Designing an antibody against a DUF2812 domain-containing protein

The target, a DUF2812 domain-containing protein from Tissierellia: MGKRIRKILFGDLFNIEEYEEYFSEMSREGLHLQKIGRYFAYFEEGEPSYLNYRIDIVKKDEKEIKIRQYKRKGWSFVSEKDSFLIFSSPENSGFHKIL

The starting antibody Fv: VH: EVQLQESGPSLVKPSQTLSLTCSVTGDSIFRFAVSWIRKFPGNKLEYMGYIAIYDSSTYHPSLKSRISITRDTSKNQYYLQLNSVTTEDTATYYCARGNGDYWGQGTSVTVSS VL: DIVLTQSPATLSVTPGDSVSLSCRASQSFSNRQHWYQQKSHESPRLLIKYAFLPISGIPSRFSGSGSGTDFTLSINSVETEDFGMYFCQQTLQPPWTFGGGTKLEIK

Folding the sequences together gives this model.
Amino acid sequence: MGKRIRKILFGDLFNIEEYEEYFSEMSREGLHLQKIGRYFAYFEEGEPSYLNYRIDIVKKDEKEIKIRQYKRKGWSFVSEKDSFLIFSSPENSGFHKIL
Amino acid sequence: EVQLQESGPSLVKPSQTLSLTCSVTGDSIFRFAVSWIRKFPGNKLEYMGYIAIYDSSTYHPSLKSRISITRDTSKNQYYLQLNSVTTEDTATYYCARGNGDYWGQGTSVTVSS
Amino acid sequence: DIVLTQSPATLSVTPGDSVSLSCRASQSFSNRQHWYQQKSHESPRLLIKYAFLPISGIPSRFSGSGSGTDFTLSINSVETEDFGMYFCQQTLQPPWTFGGGTKLEIK
């Protein structure tokens, strides 16, 4: 049972790519995203892990379809906020050095 | 608000290195990713690459062998270097915050003998 | 690379007309598609992010729709200030790419 940590969101959710990188880095430091609020991201402490995050923006009537599509592609649903859906997936067991 | 401004030479000779600076001013207390985009004559836009919040850089594959995007956090400046330029590198160069929500005014660069 | 195909290349209209600009992607399973406007001698301006989310301050006559591989920018009742270039962009998969643009011009 890990400690709950909250972090102030440092930008507009419209900068999704930066948040995807941020959440992945937090997971490597042992902070695993649980949900997104209006002003905060909420994490749970745990073992460091190597997760990729993907954030998608969908209309309300398309959310369930998109969640199923992501599951078929190996993504787990993490949280939703308004039009935003957040998913995670483990990186493959080996990290490939990029150079 | 945050402002970005490109600076550097307007004329560079073929085979030289093009060096541009993006100066960032404003009230952000956090780092953000910065992108470099260029617009060729004929209105074609090319995303050149960016430097992420955590100092990793990602480059367009066609430029990877001759491009470098770096930053100096103490000066709040971001740098583009493009080696071995040709006339095909003639373009207007922009820096932009993140994935393009704020753009600099652009700087025109001509590569010519 | 994900190729974005914009059509038409040029769209000639009279102010007051309503128009639609098309952007088609070679693949997609997300709405990581964006619309930019660039007027003569100006920097590009983001209009619509993630297919349908308008940027704050953008006139309500602009709207985005579509999903998957087919995306549309709609302009209801074009105003004289709207003439210029319109570009779509994808950020699904590096390298992030732009479409060839649509020129919106006065008839």
């Amino acid at each position: 049972m890990g400690k709950r940590i909250r972090k102030i969101l440092f930008g507009d959710l419209f900068n999704i790519e930066e948040y995807e990188e941020y959440f992945s880095e937090m997971s490597r430091e042992g902070l695993h995203l649980q949900k997104i609020g209006r002003y905060f991201a909420y994490f749970e402490e745990g073992e460091p892990s190597y997760l990729n995050y993907r954030i998608d923006i969908v209309k309300k009537d398309e959310k369930e379809i998109k969640i199923r599509q992501y599951k078929r592609k190996g993504w787990s649903f993490v949280s939703e906020k308004d039009s935003f859906l957040i998913f995670s997936s483990p990186e493959n067991s080996g990290f490939h050095k990029i150079l | 608000e945050v402002q970005l401004q490109e600076s550097g030479p307007s004329l560079v000779k073929p085979s030289q290195t093009l060096s541009l600076t993006c100066s960032v001013t404003g009230d952000s207390i956090f780092r953000f990713a910065v992108s470099w985009i260029r617009k060729f004559p004929g209105n074609k836009l090319e995303y050149m690459g960016y430097i992420a919040i955590y100092d990793s850089s990602t480059y367009h594959p066609s430029l990877k062998s001759r491009i470098s995007i770096t930053r100096d956090t103490s000066k709040n400046q971001y740098y583009l270097q493009l080696n071995s330029v040709t006339t095909e590198d003639t373009a207007t160069y922009y820096c932009a915050r993140g994935n393009g929500d704020y753009w600099g005014q652009g700087t025109s660069v001509t590569v010519s003998s | 690379d994900i190729v974005l195909t914009q059509s038409p290349a040029t769209l000639s209209v009279t102010p007051g007309d309503s128009v639609s600009l098309s952007c088609r992607a070679s693949q997609s399973f997300s709405n990581r598609q964006h619309w930019y406007q660039q007027k003569s001698h100006e920097s590009p301006r983001l209009l619509i992010k993630y297919a349908f989310l308008p940027i704050s301050g953008i006139p309500s006559r602009f709207s985005g729709s579509g999903s998957g591989t087919d995306f549309t920018l709609s302009i209801n009742s074009v105003e004289t200030e709207d003439f210029g270039m319109y570009f779509c962009q994808q950020t699904l998969q590096p390298p992030w790419t732009f479409g060839g643009g649509t020129k919106l011009e006065i008839k």

The site includes a glutamate-rich helical stretch (E17 to E25), nonpolar side chains nearby (F10, F14, I16), a strand (R54 to I57) and another helical patch around K66 and Y70. Binder residues are marked HC for heavy chain or LC for light chain and numbered sequentially along each; unmarked residues belong to the target. Every structure and outcome here comes from computation, and none from experiment. Each round mutates the template, meaning the best design so far.

What happens with HC A52→G/S56→R? The pair scores far above the starting design and becomes the template. In CDR-H2, HC S56 has no lasting contact, whereas the arginine forms a salt bridge with E25, despite lying near the positive R28. HC 52 only grazes E21 either way, but neighboring HC I53 gains packing and a backbone hydrogen bond there. Glycine may let the loop settle closer, though neither mutation can be credited alone.

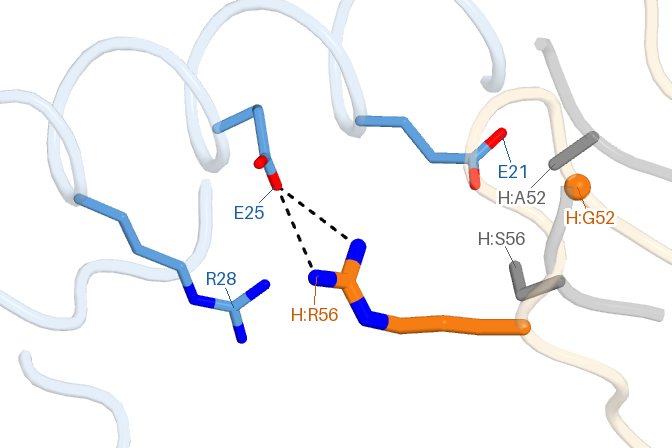
HC A52→G/S56→R near target E21, E25 and R28, with old side chains in gray, new ones in orange and target residues in blue. Dashes in these pictures mark polar contacts in a single prediction; a bond that most other predictions lack is treated as absent in the text.

How does HC Y54→I fare? It is expected to be a weaker binder than the template. The tyrosine lies against E21 and E25, while isoleucine just brushes E25, and HC I53 loses its hold on E21. A broad ring probably covers these glutamates' carbon stems better than a short, branched side chain.

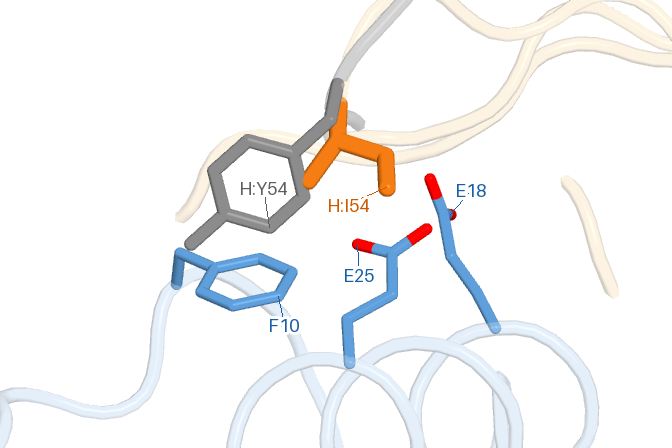
HC Y54→I with target F10, E18 and E25, the old binder laid onto the new pose.

And LC N31→I? The calculation disfavors it. This CDR-L1 asparagine hydrogen-bonds to D56 through its own backbone, and also to the backbone of I57. Isoleucine offers only nonpolar contact with I57, and LC F29 comes away from K66, Q69 and Y70. The polar links appear to position the whole loop.

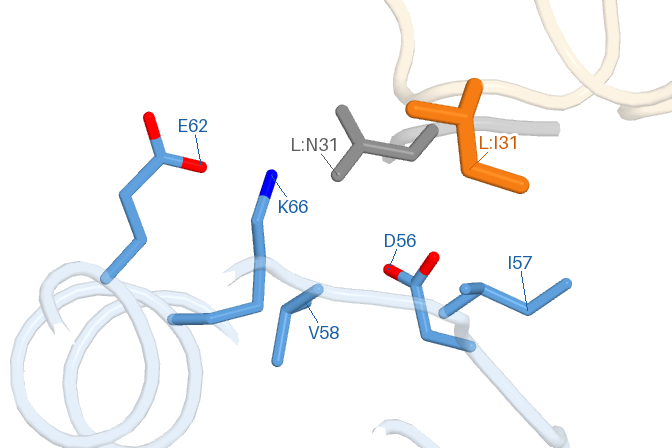
LC N31→I beside target D56, I57 and K66.

What does HC F32→R do? It scores above the template and is carried forward. The CDR-H1 phenylalanine hardly reaches E18, but arginine rests against it and forms a salt bridge. A long, positive side chain plausibly suits this acidic surface better than a nonpolar ring.

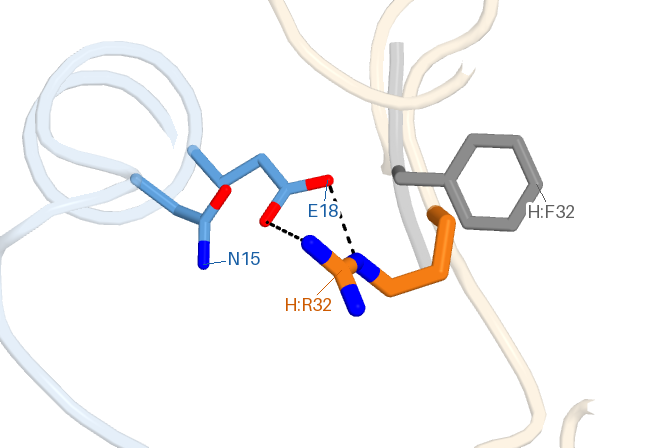
HC F32→R with target N15 and E18.

What comes of LC N31→P/L92→W? A weaker binder is predicted. In CDR-L3, tryptophan keeps the leucine's backbone hydrogen bond to R54 and trades contact with L99 for R54 and D56. Proline touches I57 but lacks the asparagine's bonds, and LC F29 again leaves its patch. The resemblance to LC N31→I casts suspicion on proline, although the tryptophan may contribute.

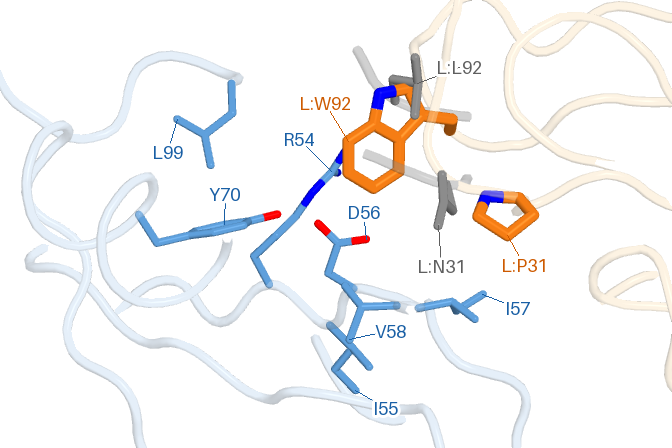
LC N31→P/L92→W among target R54, D56, I57 and L99.

Where does LC Y50→W land? It scores about level with the template, which keeps its tyrosine. Both rings sit against I16, I57 and F84 from CDR-L2, though tryptophan gives up F14. This nonpolar patch seems to accept either aromatic, with no reward for extra size.

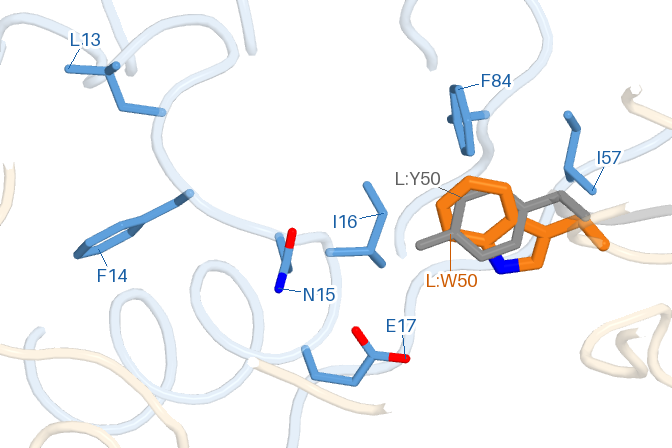
LC Y50→W near target F14, I16, I57 and F84.

What is the effect of LC F29→I? The design falls below the template. Phenylalanine nestles among Q69, Y70, K73 and L99, with its backbone hydrogen-bonded to K66. Isoleucine makes no sustained contact, and LC N31 loses its bond to D56. Being hydrophobic is apparently not enough here; the ring's shape and reach seem to matter.

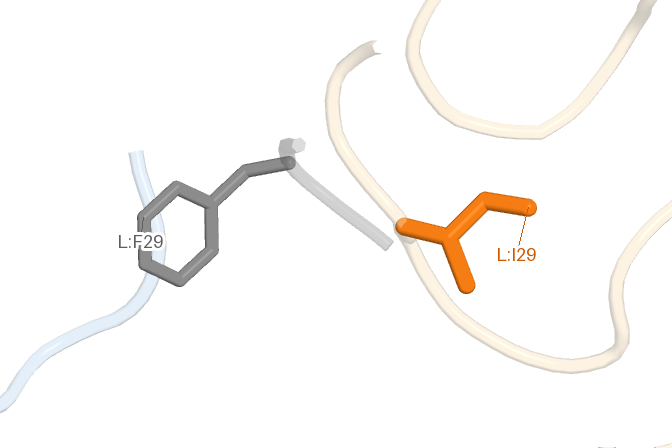
LC F29→I, the old binder laid onto the new pose, with no target residue near enough to draw.

How about HC G52→A/LC S30→R? The combination is strongly disfavored by the calculation. In CDR-L1, arginine exchanges the serine's hydrogen bond to D56 for contact with L99. The restored alanine skims E21 as glycine does, but HC I53 loses the E21 contacts that arrived in the first round. That fits a need for room at HC 52, yet either mutation could account for the drop.

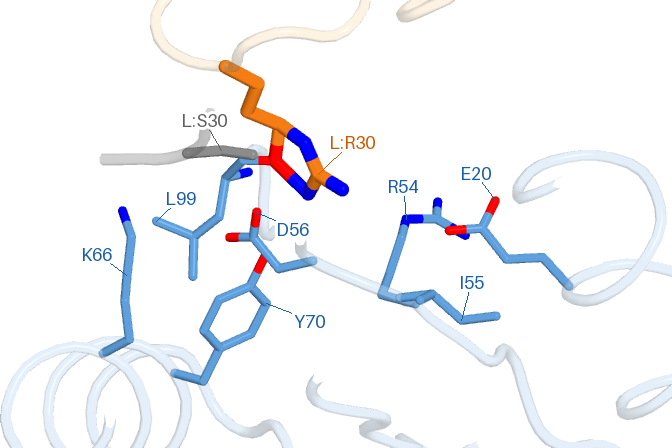
LC S30→R near target R54, D56, K66 and L99.

What follows from LC R32→L? The prediction is essentially unchanged, and the arginine stays. From CDR-L1 it forms salt bridges with E17 and E20 and leans on I16 and R54, whereas leucine only rests against D56. Removing the repulsion from R54 may offset the lost bridges, so a salt bridge need not be a net gain.

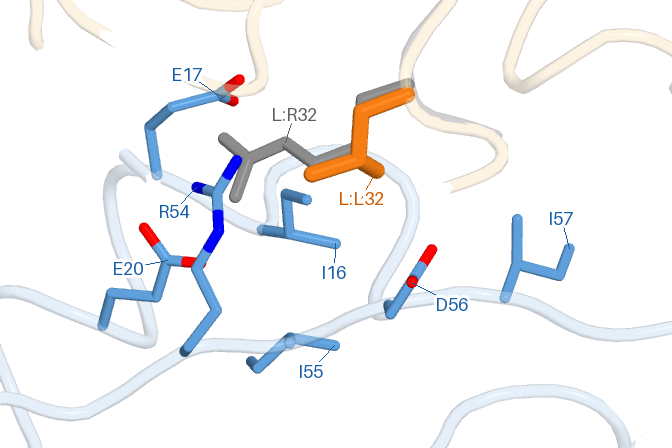
LC R32→L with target E17, E20, R54 and D56.

How does the design respond to HC Y54→S/LC L53→R? It scores far below the template and adopts a different pose. Serine hydrogen-bonds to E29 instead of covering E21 and E25. The CDR-L2 leucine, previously in faint contact with I57 and F84, becomes an arginine that pairs with E20 but sits near the positive R54. These new bonds belong to another arrangement, and the two mutations' effects cannot be separated.

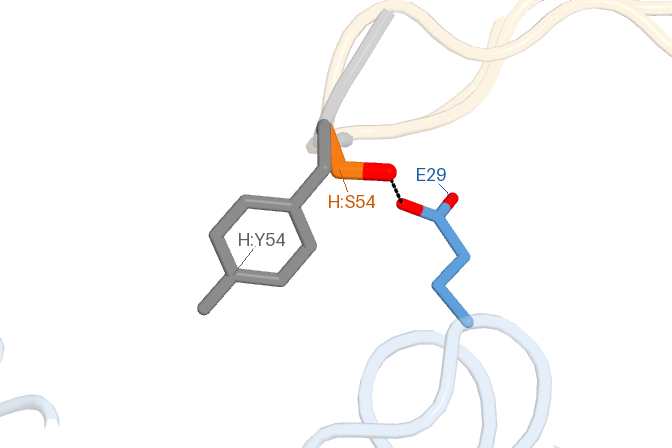
HC Y54→S with target E29, the old binder laid onto the new pose.

What does the calculation make of LC F29→M? It expects a weaker binder. Methionine only grazes K66 and L99, giving up the phenylalanine's backbone bond and its contacts with Q69, Y70 and K73. With both a branched and a flexible replacement falling short, the flat aromatic ring looks like the useful feature.

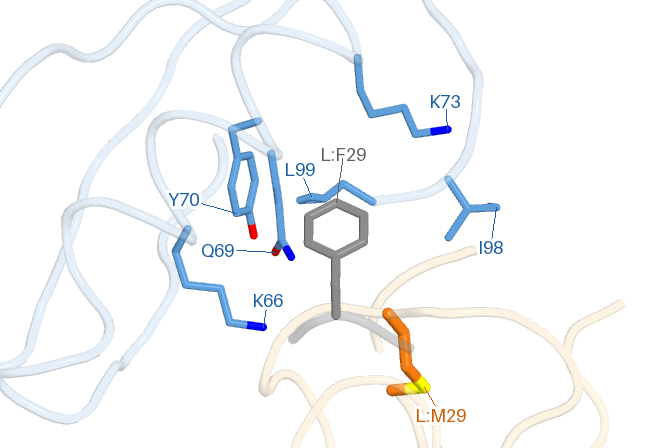
LC F29→M near target K66, Q69, Y70, K73 and L99.

And what of LC T91→K? This mutation is favored and joins the template. The CDR-L3 threonine scarcely meets E17, while lysine has the length and charge to form a salt bridge, the likely source of the gain. Nearby contacts rearrange: HC N99 moves its hydrogen bond from E17 to N15, HC R31 meets F10, and HC R32 loses its bridge to E18.

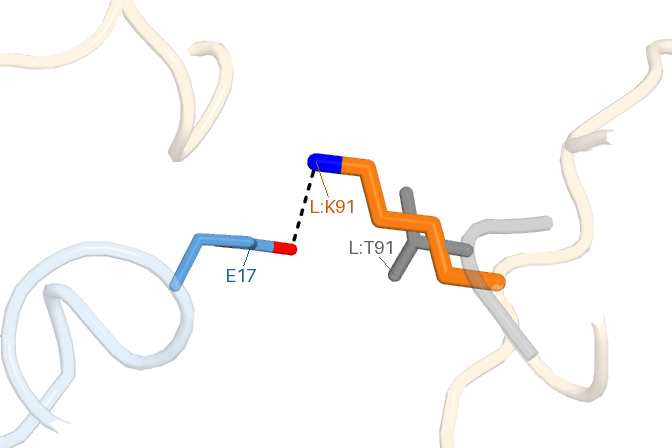
LC T91→K with target E17.

How does LC L92→N compare? It scores below the template. The leucine's backbone hydrogen bond to R54 gives way to one from the asparagine side chain, which also touches I98. Meanwhile LC F29 loses K66 and Q69. The new contacts may come at the cost of disturbing the adjacent CDR-L1.

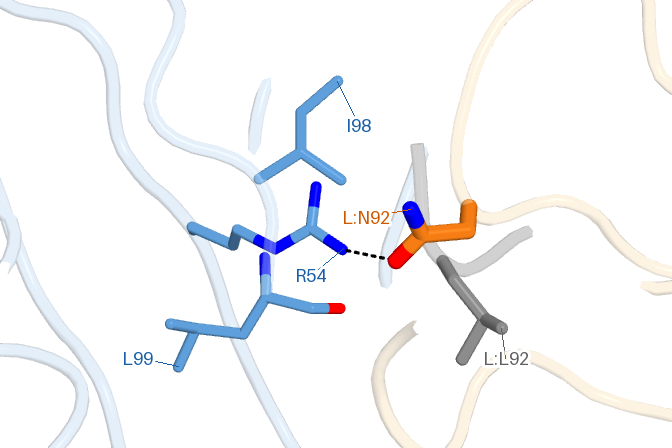
LC L92→N beside target R54, I98 and L99.

What happens with LC S30→K? A much weaker binder is expected, and the pose shifts. Serine hydrogen-bonds to R54 and D56; lysine loses those bonds, touches L99 and brings its charge close to K66. HC R32 and HC N99 also let go of N15. Together with the earlier arginine, this suggests that a long, positive side chain fits poorly here.

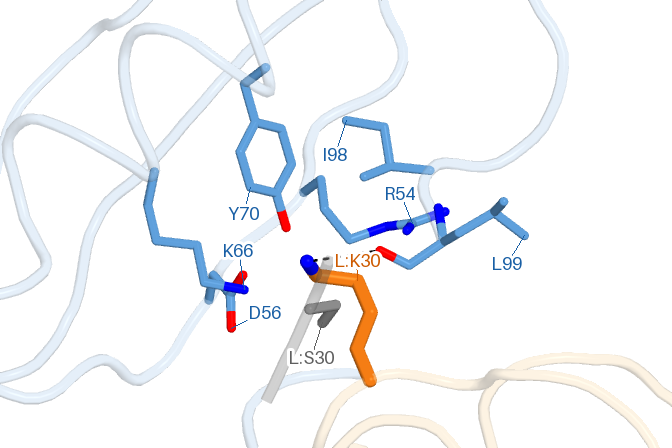
LC S30→K near target R54, D56, K66 and L99.

What results from HC Y54→D? The design scores far below the template. Aspartate still touches E21, but sets a negative charge beside it and loses the tyrosine's backbone bond to E21 and contact with E25. The salt bridge from HC R56 to E25 also disappears. Repulsion and lost coverage probably act together.

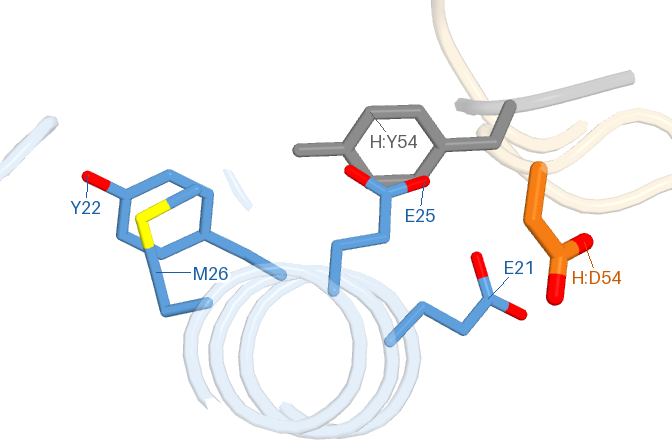
HC Y54→D with target E21, Y22 and E25.

How does HC Y54→E turn out? It is disfavored, though less severely than aspartate. Glutamate retains the backbone bond to E21 and contact with E21 and E25, but places like charge near E25, and the HC bonds to N15 are lost. Its extra length may preserve packing that aspartate cannot, without matching the neutral ring.

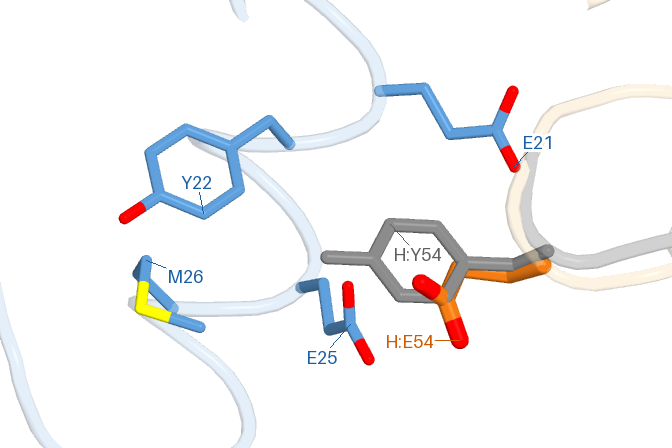
HC Y54→E with target E21, Y22 and E25.

The best design overall carries HC F32→R/A52→G/S56→R and LC T91→K. It scores far above the start, and its interface is predicted with confidence.

Its sequence: VH: EVQLQESGPSLVKPSQTLSLTCSVTGDSIFRRAVSWIRKFPGNKLEYMGYIGIYDRSTYHPSLKSRISITRDTSKNQYYLQLNSVTTEDTATYYCARGNGDYWGQGTSVTVSS VL: DIVLTQSPATLSVTPGDSVSLSCRASQSFSNRQHWYQQKSHESPRLLIKYAFLPISGIPSRFSGSGSGTDFTLSINSVETEDFGMYFCQQKLQPPWTFGGGTKLEIK

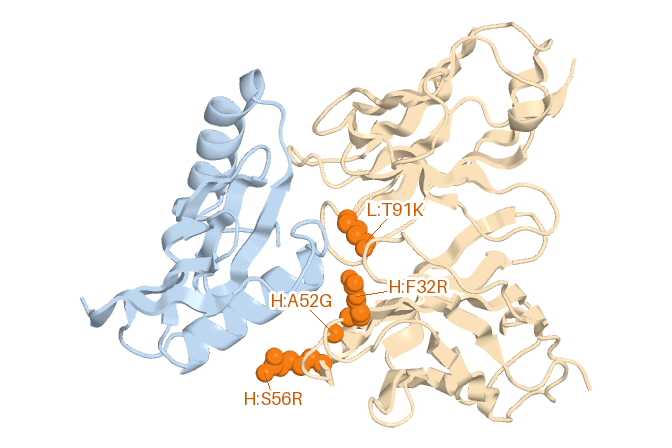
The final complex, with the target in pale blue, the binder in pale orange and side chains that differ from the start as orange spheres.

So what does this target want from a binder? The predictions favor long, positive side chains facing the acidic stretch: lysine at LC 91 for E17, arginine at HC 56 for E25 (introduced together with glycine at HC 52), and arginine at HC 32, which first pairs with E18 and finally hydrogen-bonds to N15. They favor aromatic rings at HC 54, over E21 and E25, and at LC 29, against Q69, Y70 and K73. Tyrosine or tryptophan serves at LC 50, beside I16 and I57. Along the R54 to I57 strand, they prefer the small hydrogen-bonding LC S30 and LC N31, with LC L92 retained, while LC 32 tolerates leucine as well as arginine.

The calculations argue against negative charge at HC 54, nonaromatic replacements there or at LC 29, nonpolar residues at LC 31, and long, positive side chains at LC 30. Added positive charge is predicted to help where it meets a glutamate and leaves the pose and the light chain's hold on the strand intact.